Designing an antibody against a VRR-NUC domain protein

An arginine on a helix of the target, a VRR-NUC domain-containing protein from Alcaligenaceae, lies against two heavy-chain loops of the starting antibody Fv. Arginine offers a partner two kinds of surface: a charged tip that donates hydrogen bonds, and a long stem that can rest against nonpolar groups.

Target sequence: MRESLIEAHGLRLLTAAGQLFLKFTSPARRSVPDRIRLAPIPPEHRELVARYVSFVELKATGKKPTAAQEREHARLRALGYDVRVIDSKAGVNDYVNEVTT

Starting antibody: VH: EVTLKESGPALVKPTQTLTLTCTFSGFSLTTRIYGVGWIRQPPGKALEWLANIRSDDTKDYNPSLKNRLTISKDTSKNQVVLTMTNMDPVDTATYYCARVNNSLLDVWGQGTMVTVSS VL: DIQMTQSPSSLSASVGDRVTITCLASEDVGPIVAWYQQKPGKAPKLLIYANRWLVSGVPSRFSGSGSGTDYTLTISSLQPEDFATYYCQQYDLLPWTFGGGTKVEIK

Computed backbone of the complex, before any changes:
């Protein structure tokens, strides 16, 4: 069975189960795994998960997310994932301090 | 244990401004994923979402009630305040506050009944 | 705004019955649907989040299913404590909206 058929089968099943099965790519890291799976987080675990996993949107100084980006952020938050928008070096410093202490 | 409690007047006259306070414990608005939302329910009717405030002070309002609602927080007191102007008898409802857990209304207060009449 | 159309508005059932409640969204809300139980004089209680995931402590006889615009709450064997009004809610797009409710009564 071809890899594309296996991947499509997984995508159908996980989507039907209300989970995200997103293509995982990094231009600078060629051997990353094919997909990241994101399941809805139980409310009682969301604070804990937020300490270890964040989705970070980086913007030029003073720029805001586009409407399309805001919709994606809302979907991630609805599953219980922490989403941050950072547009400055000071903002990055604050974020790094929060997640490393 | 997470708890929320609504307080405010039980009776408001038409045209007056309603001010409701949600006092909560077991979580803090210093935690970025949390917020507080307000929902109302007219007697015998369905629930209607009114407004949210998040720990980062992001505010969202139901557009059907725009210009009538103001939401604010006092993080040190664990309080959120909702103000609704120009009250009318159709606004008679039970008003709930609830914790917003990254968009999910996972814990609710007991509600407070507000009657609007002359 | 996304309208949530819930049916039936009421039903009568006996202990042990299988109960099915449906909710139709006016547009695709993905799996971002919650279900609440409300007893007279009480606040709503969250039962299910993200369509099919049970809140801790909710009995396994409750289940959510569906996709896209069509969502269903099922109670596999109705118990005496399950007589209540049930609401669906989408929390995909602001303003968040609720279904009209389904009152489950003793036959």
């Amino acid at each position: 069975m071809r890899e594309s058929l296996i991947e499509a089968h997984g995508l159908r099943l996980l989507t039907a189960a209300g989970q995200l099965f997103l293509k995982f790519t990094s231009p600078a890291r060629r051997s990353v795994p094919d997909r990241i799976r994101l399941a809805p987080i139980p409310p009682e675990h969301r604070e804990l998960v937020a300490r270890y996993v964040s989705f970070v949107e980086l913007k030029a100084t003073g720029k805001k997310p586009t409407a399309a980006q805001e919709r994606e952020h809302a979907r991630l938050r609805a599953l219980g994932y922490d989403v941050r928008v950072i547009d400055s070096k000071a903002g990055v410093n604050d974020y790094v301090n929060e997640v490393t202490t | 244990e997470v708890t929320l409690k609504e307080s405010g007047p039980a009776l408001v006259k038409p045209t007056q401004t309603l001010t409701l306070t949600c006092t909560f414990s077991g979580f803090s608005l210093t935690t970025r994923i949390y917020g507080v939302g307000w929902i109302r329910q007219p007697p015998g009717k369905a629930l209607e979402w009114l407004a949210n405030i998040r720990s980062d002070d992001t505010k969202d309002y139901n557009p059907s009630l725009k210009n009538r609602l103001t939401i604010s927080k006092d993080t040190s007191k664990n309080q959120v305040v909702l103000t609704m102007t120009n009250m009318d008898p159709v606004d008679t409802a039970t008003y709930y506050c609830a914790r917003v857990n990254n968009s999910l209304l996972d814990v609710w207060g007991q509600g407070t009944m507000v009657t609007v009449s002359s | 705004d996304i309208q949530m159309t819930q049916s039936p508005s009421s039903l009568s059932a006996s202990v042990g019955d299988r109960v099915t409640i449906t909710c139709l969204a006016s547009e695709d809300v993905g799996p971002i649907v919650a279900w609440y139980q409300q007893k007279p004089g009480k606040a709503p209680k969250l039962l299910i989040y993200a369509n099919r995931w049970l809140v801790s402590g909710v009995p396994s006889r409750f289940s959510g299913s569906g996709s896209g615009t069509d969502y269903t709450l099922t109670i596999s064997s109705l118990q005496p404590e399950d007589f209540a009004t049930y609401y669906c809610q989408q929390y995909d797009l602001l303003p968040w909206t609720f279904g009209g409710g389904t009152k489950v009564e003793i036959k």

That arginine is R46. Around it, the site includes a proline-rich stretch (P40, P42 and P43) and a helix bearing R71, R75 and R77. Target residues have no prefix, while antibody residues carry H: or L: for the heavy or light chain. Numbering runs sequentially along each chain and follows no antibody scheme.

Each step edits the best design so far, called the reference, and is compared with it. All structures and binding effects here are computed estimates that only experiments could confirm.

1. What does L to F at position H:104, in CDR-H3, do? It is predicted to be strongly deleterious. The leucine rests against R46, whereas the phenylalanine variant cannot be placed reliably on the target. A rigid ring may be too bulky for this spot, though there are no trustworthy new contacts to check that against.

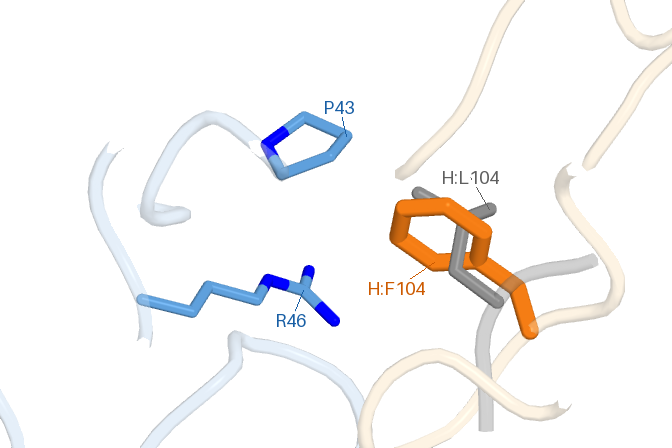
L to F at position H:104, with the old side chain in gray, the new one in orange, and target residues P43 and R46 in blue. Each close-up shows one of several predicted models, with close polar atoms joined by dashes; the text follows the consensus of the predictions, so the two can differ.

2. How does Y to M at position L:91, in CDR-L3, fare? The edit is predicted to be neutral and is not kept. Tyrosine lies against A78, which methionine only grazes. Elsewhere, L:I32 loses contact with R75 while H:R32 reaches E98, so small losses and gains may cancel.

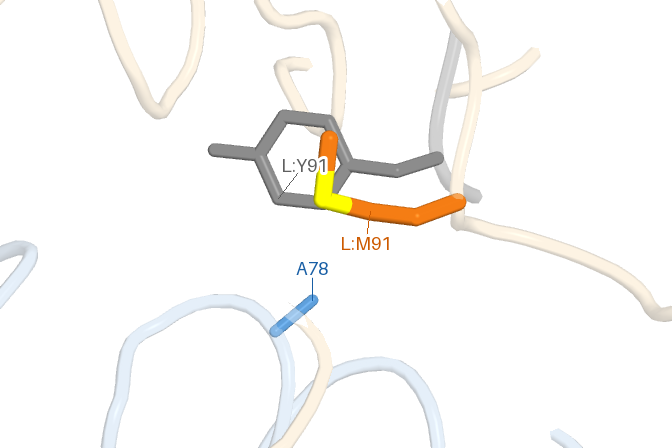
Y to M at position L:91, beside target residue A78.

3. What happens when L to Q at position H:104 is paired with D to R at position L:92, in CDR-L3? The pair comes out behind in the prediction. No dependable binding arrangement emerges. Glutamine puts a polar group where leucine met R46, and arginine puts a positive charge where aspartate formed salt bridges with R71 and R75. Either could be responsible.

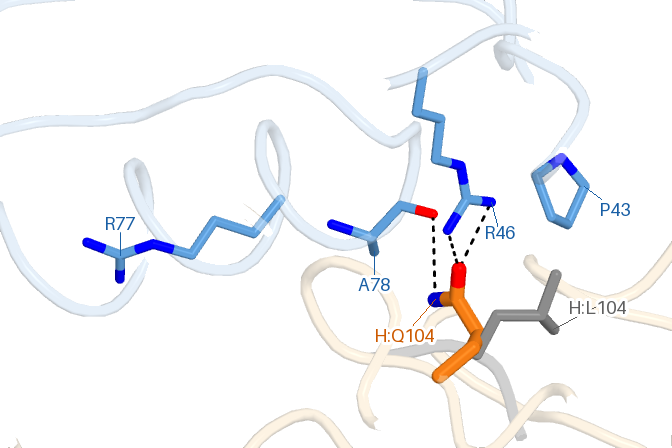
L to Q at position H:104, with target residues P43, R46, R77 and A78.

4. Does R to I at position L:52, in CDR-L2, make a difference? Affinity is expected to stay about the same, and the reference stands. Arginine hydrogen-bonds to the A16 backbone and leans on A17, while isoleucine merely brushes A17. That hydrogen bond appears to contribute little.

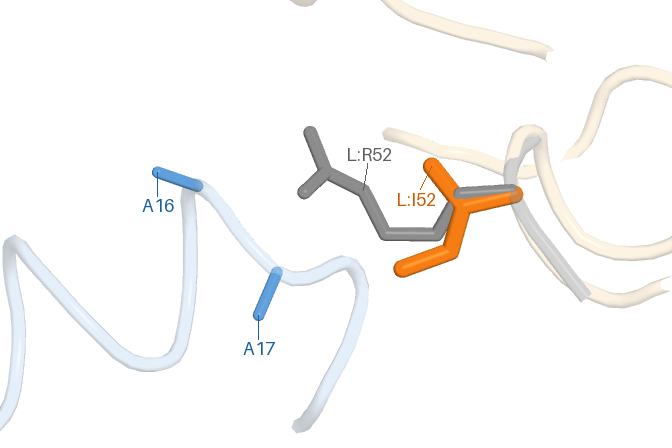
R to I at position L:52, near target residues A16 and A17.

5. What about L to H at position H:104 together with R to Y at position L:52? This combination is computed to be highly unfavorable. The modelled complex is too uncertain to show what replaces the old contacts with R46, A16 and A17. Steps 1 and 4 cast suspicion on the histidine, another ring in place of leucine, but the tyrosine's effect is not separated out.

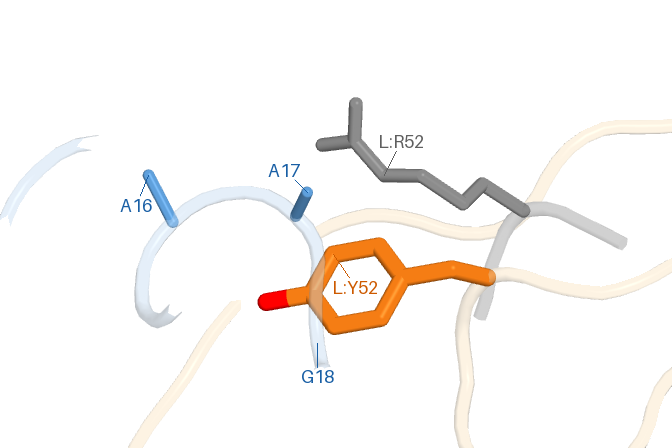
R to Y at position L:52, with target residues A16, A17 and G18.

6. Where does D to T at position H:106, in CDR-H3, lead? It is expected to reduce affinity. Both side chains touch P43, so the direct contact does not explain the result. Nearby H:L104 does lose its contact with R46, which suggests that the aspartate helps hold the loop in shape.

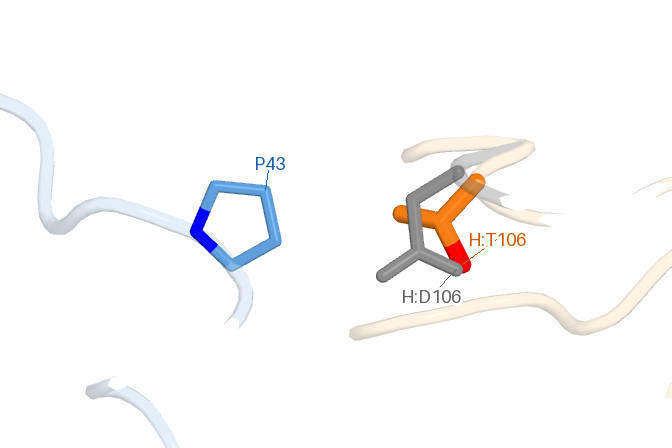
D to T at position H:106, beside target residue P43.

7. What comes of N to V at position H:102, in CDR-H3, plus D to Q at position L:28, in CDR-L1? The variant comes out level in the prediction, and neither edit is kept. Valine gives up asparagine's hydrogen bond to the G80 backbone but sits against both G80 and R77. Position L:28 stays at the fringe, near R71. H:S103 gains hydrogen bonds to the R77 and A78 backbones and H:R32 meets E98, while H:Y34 loses its packing with E47. These exchanges seem to balance.

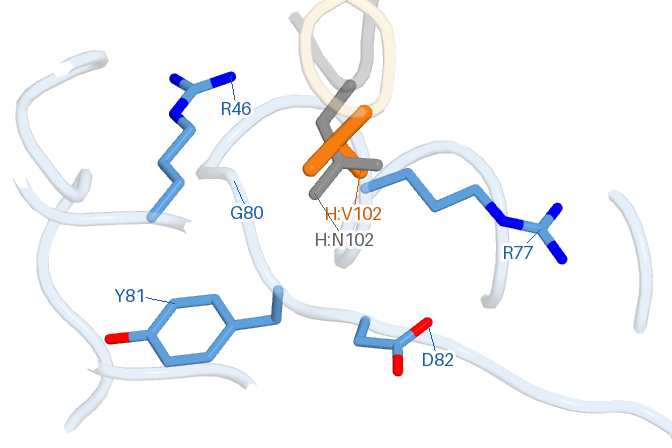
N to V at position H:102, among target residues R46, R77, G80, Y81 and D82.

8. How does R to L at position L:52 compare with the reference? It is predicted to be neutral, so arginine stays. Leucine preserves the contact with A17 but has no side-chain donor for the A16 backbone. As with isoleucine, the bond looks dispensable.

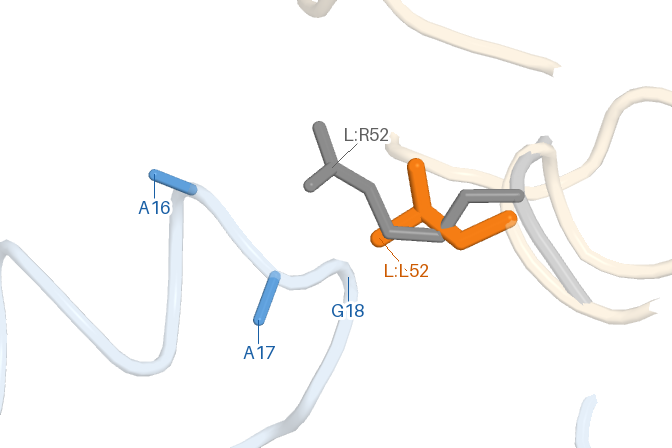
R to L at position L:52, near target residues A16, A17 and G18.

9. What follows from N to T at position H:102 with P to F at position L:31, in CDR-L1? The pair is predicted to be beneficial, and both edits enter the reference. Threonine trades the hydrogen bond to the G80 backbone for close contact with R77, G80 and Y81. Phenylalanine keeps proline's contact with G18 and extends to L79 of the target. A compact branched residue and a broad ring may cover these surfaces more fully, but neither can be credited alone.

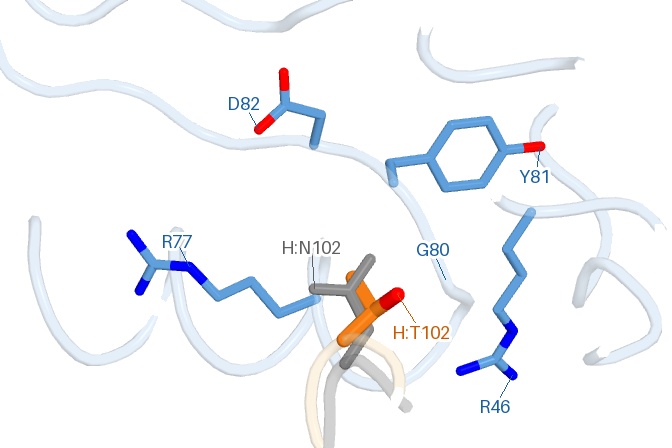
N to T at position H:102, among target residues R46, R77, G80, Y81 and D82.

10. How do Y to N at position L:49, in the framework, and L to P at position L:93, in CDR-L3, work together? They are computed to be unfavorable. Asparagine hydrogen-bonds to R46 but abandons the tyrosine's contacts with P42 and P43. Proline lacks the leucine's hold on R71, and the salt bridge from L:D92 to R71 also disappears. New contacts elsewhere, including L:F31 with T15, apparently do not compensate.

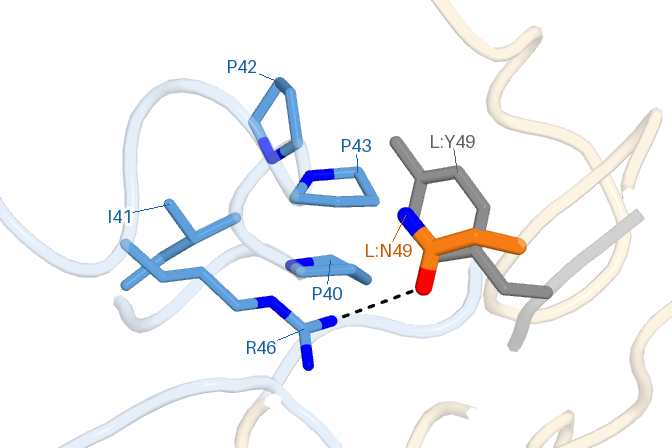
Y to N at position L:49, with target residues P40, I41, P42, P43 and R46.

11. What is the effect of G to L at position L:30, in CDR-L1? Predicted affinity hardly moves, and glycine is retained. Leucine settles against R75, which glycine only skims. L:D92 also lies closer against R75, and the H:T102 backbone bonds to R46. There seems to be room for a side chain here, but little reward for filling it.

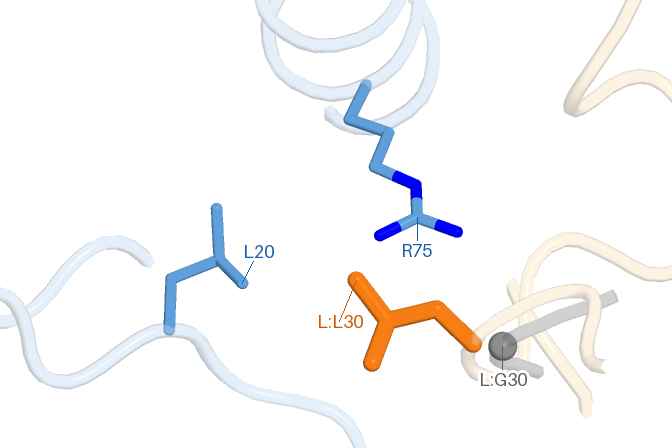
G to L at position L:30, near target residues L20 and R75.

12. Does T to H at position H:31, in CDR-H1, change anything? The edit is computed to be neutral and is set aside. Either residue rests on E47, suggesting a tolerant position. Farther away, H:R54 gains packing with R77 while L:I32 loses it with R75.

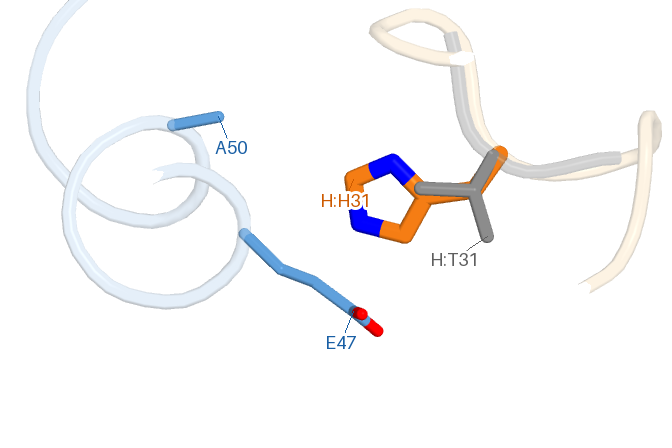
T to H at position H:31, beside target residues E47 and A50.

13. How does the design respond to R to Q at position H:32, also in CDR-H1? It roughly ties with the reference in the prediction, so arginine remains. Arginine forms a salt bridge with D82 and touches E98 and R84, but its charge sits close to that of R84. Glutamine retains only the R84 contact. Removing an attraction and a repulsion together may leave little net change.

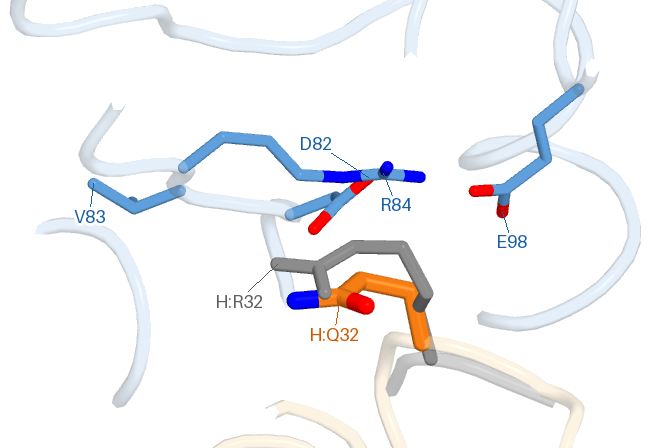
R to Q at position H:32, with target residues D82, V83, R84 and E98.

14. What results from Y to Q at position L:49 alongside Y to S at position L:91? Together they are expected to reduce affinity. Glutamine hydrogen-bonds to R46 and the I41 backbone but no longer covers P42 and P43. Serine loses the A78 contact and finds no lasting partner. As in step 10, polar bonds may be a poor substitute for a ring against prolines, although a second edit again clouds the cause.

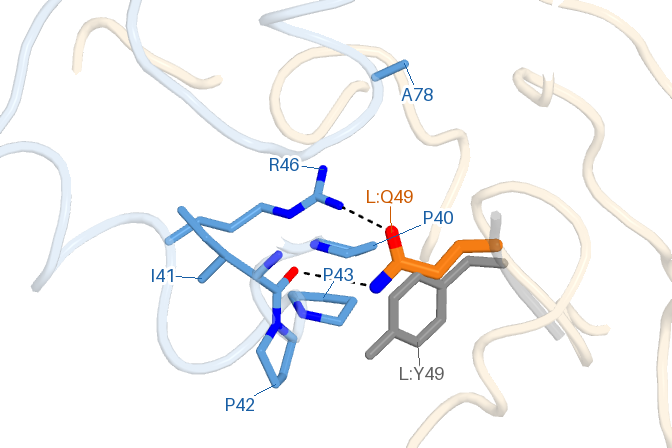
Y to Q at position L:49, with target residues P40, I41, P42, P43, R46 and A78.

15. What does D to W at position L:92 do? It comes out ahead in the prediction and joins the reference. The salt bridges to R71 and R75 give way to a tryptophan that lies across R71, A74 and R75 and hydrogen-bonds to the R71 backbone. Exposed salt bridges compete with water and often yield little, so covering this helix face with a large ring is plausibly worth more than matching its charge.

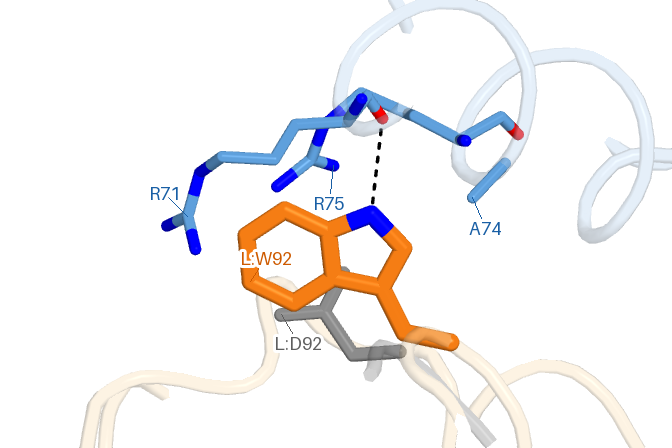
D to W at position L:92, beside target residues R71, A74 and R75.

16. How does E to D at position L:27, in CDR-L1, turn out? It is predicted to be neutral and is not adopted. Glutamate has only a glancing contact with R71, and the shorter aspartate makes no consistent contact, so little seems to be at stake. A hydrogen bond appears between H:T102 and R46 without evident benefit.

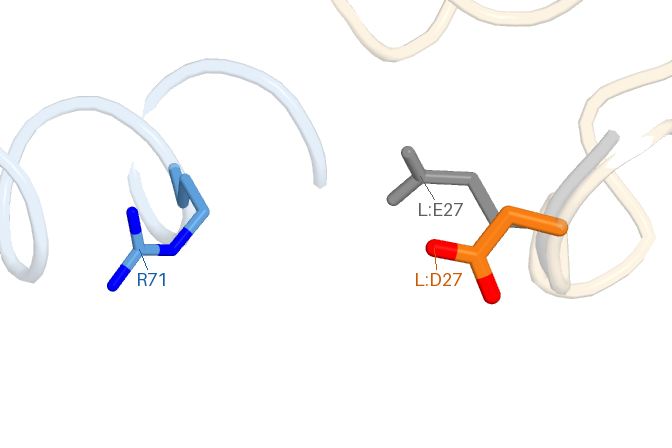
E to D at position L:27, near target residue R71.

17. What happens with N to S at position H:101, in CDR-H3? The edit is predicted to be deleterious. Both residues bond to R46 through their own backbone, but serine loses asparagine's hydrogen bond to the P43 backbone, probably for lack of reach. H:L104 also parts from P43. New hydrogen bonds from H:T102 and H:S103 do not appear to repay these losses.

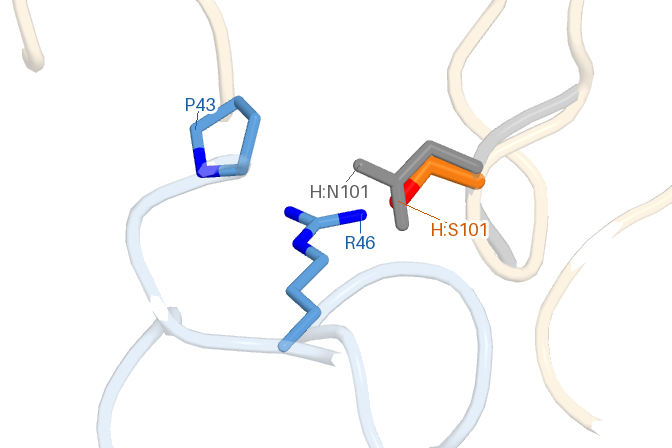
N to S at position H:101, with target residues P43 and R46.

18. What comes of G to L at position L:30 combined with W to Y at position L:53, in CDR-L2? Affinity is expected to be essentially unchanged, and the reference stands. Leucine rests against R75, replacing a hydrogen bond from the glycine backbone. Tyrosine maintains the tryptophan's contact with P40 and adds hydrogen bonds to Q19 and the A17 backbone. H:T102 and H:S103 gain bonds too, so the contacts alone do not explain the flat result.

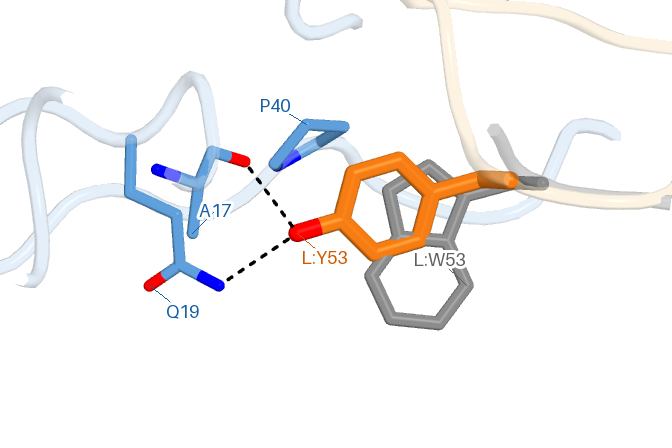
W to Y at position L:53, with target residues A17, Q19 and P40.

The best design overall is the reference from step 15. It carries N to T at position H:102, P to F at position L:31 and D to W at position L:92. It comes out far ahead of the starting antibody in the prediction, with moderate confidence in its modelled interface.

Final antibody: VH: EVTLKESGPALVKPTQTLTLTCTFSGFSLTTRIYGVGWIRQPPGKALEWLANIRSDDTKDYNPSLKNRLTISKDTSKNQVVLTMTNMDPVDTATYYCARVNTSLLDVWGQGTMVTVSS VL: DIQMTQSPSSLSASVGDRVTITCLASEDVGFIVAWYQQKPGKAPKLLIYANRWLVSGVPSRFSGSGSGTDYTLTISSLQPEDFATYYCQQYWLLPWTFGGGTKVEIK

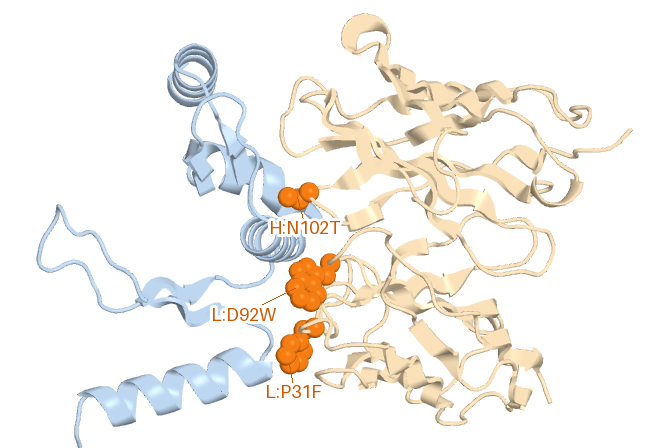
The whole final complex, with the target in pale blue, the antibody in pale orange and the side chains that differ from the start as orange spheres.

The predictions favor a binder that preserves the fit of CDR-H3 around P43 and R46. That means leucine at H:104 for nonpolar contact, asparagine at H:101 to reach the P43 backbone, and aspartate at H:106, perhaps to support the loop. They also favor aromatic side chains on the light chain. The clearest case is tryptophan at L:92, spread over R71, A74 and R75. Tyrosine at L:49, against P42 and P43, is supported only by paired edits, and phenylalanine at L:31, near G18, is favored jointly with threonine at H:102, against R77 and G80.

Positions H:31, H:32, L:27, L:30, L:52 and L:91 accept the single edits tried with little predicted effect. The changes to avoid are a ring at H:104, a shorter side chain at H:101 and threonine at H:106, and, less certainly, a polar amide at H:104 or L:49. Extra hydrogen bonds are an unreliable guide here: the designs that advance in the prediction add close side-chain packing while leaving H:N101, H:L104 and L:Y49 in place.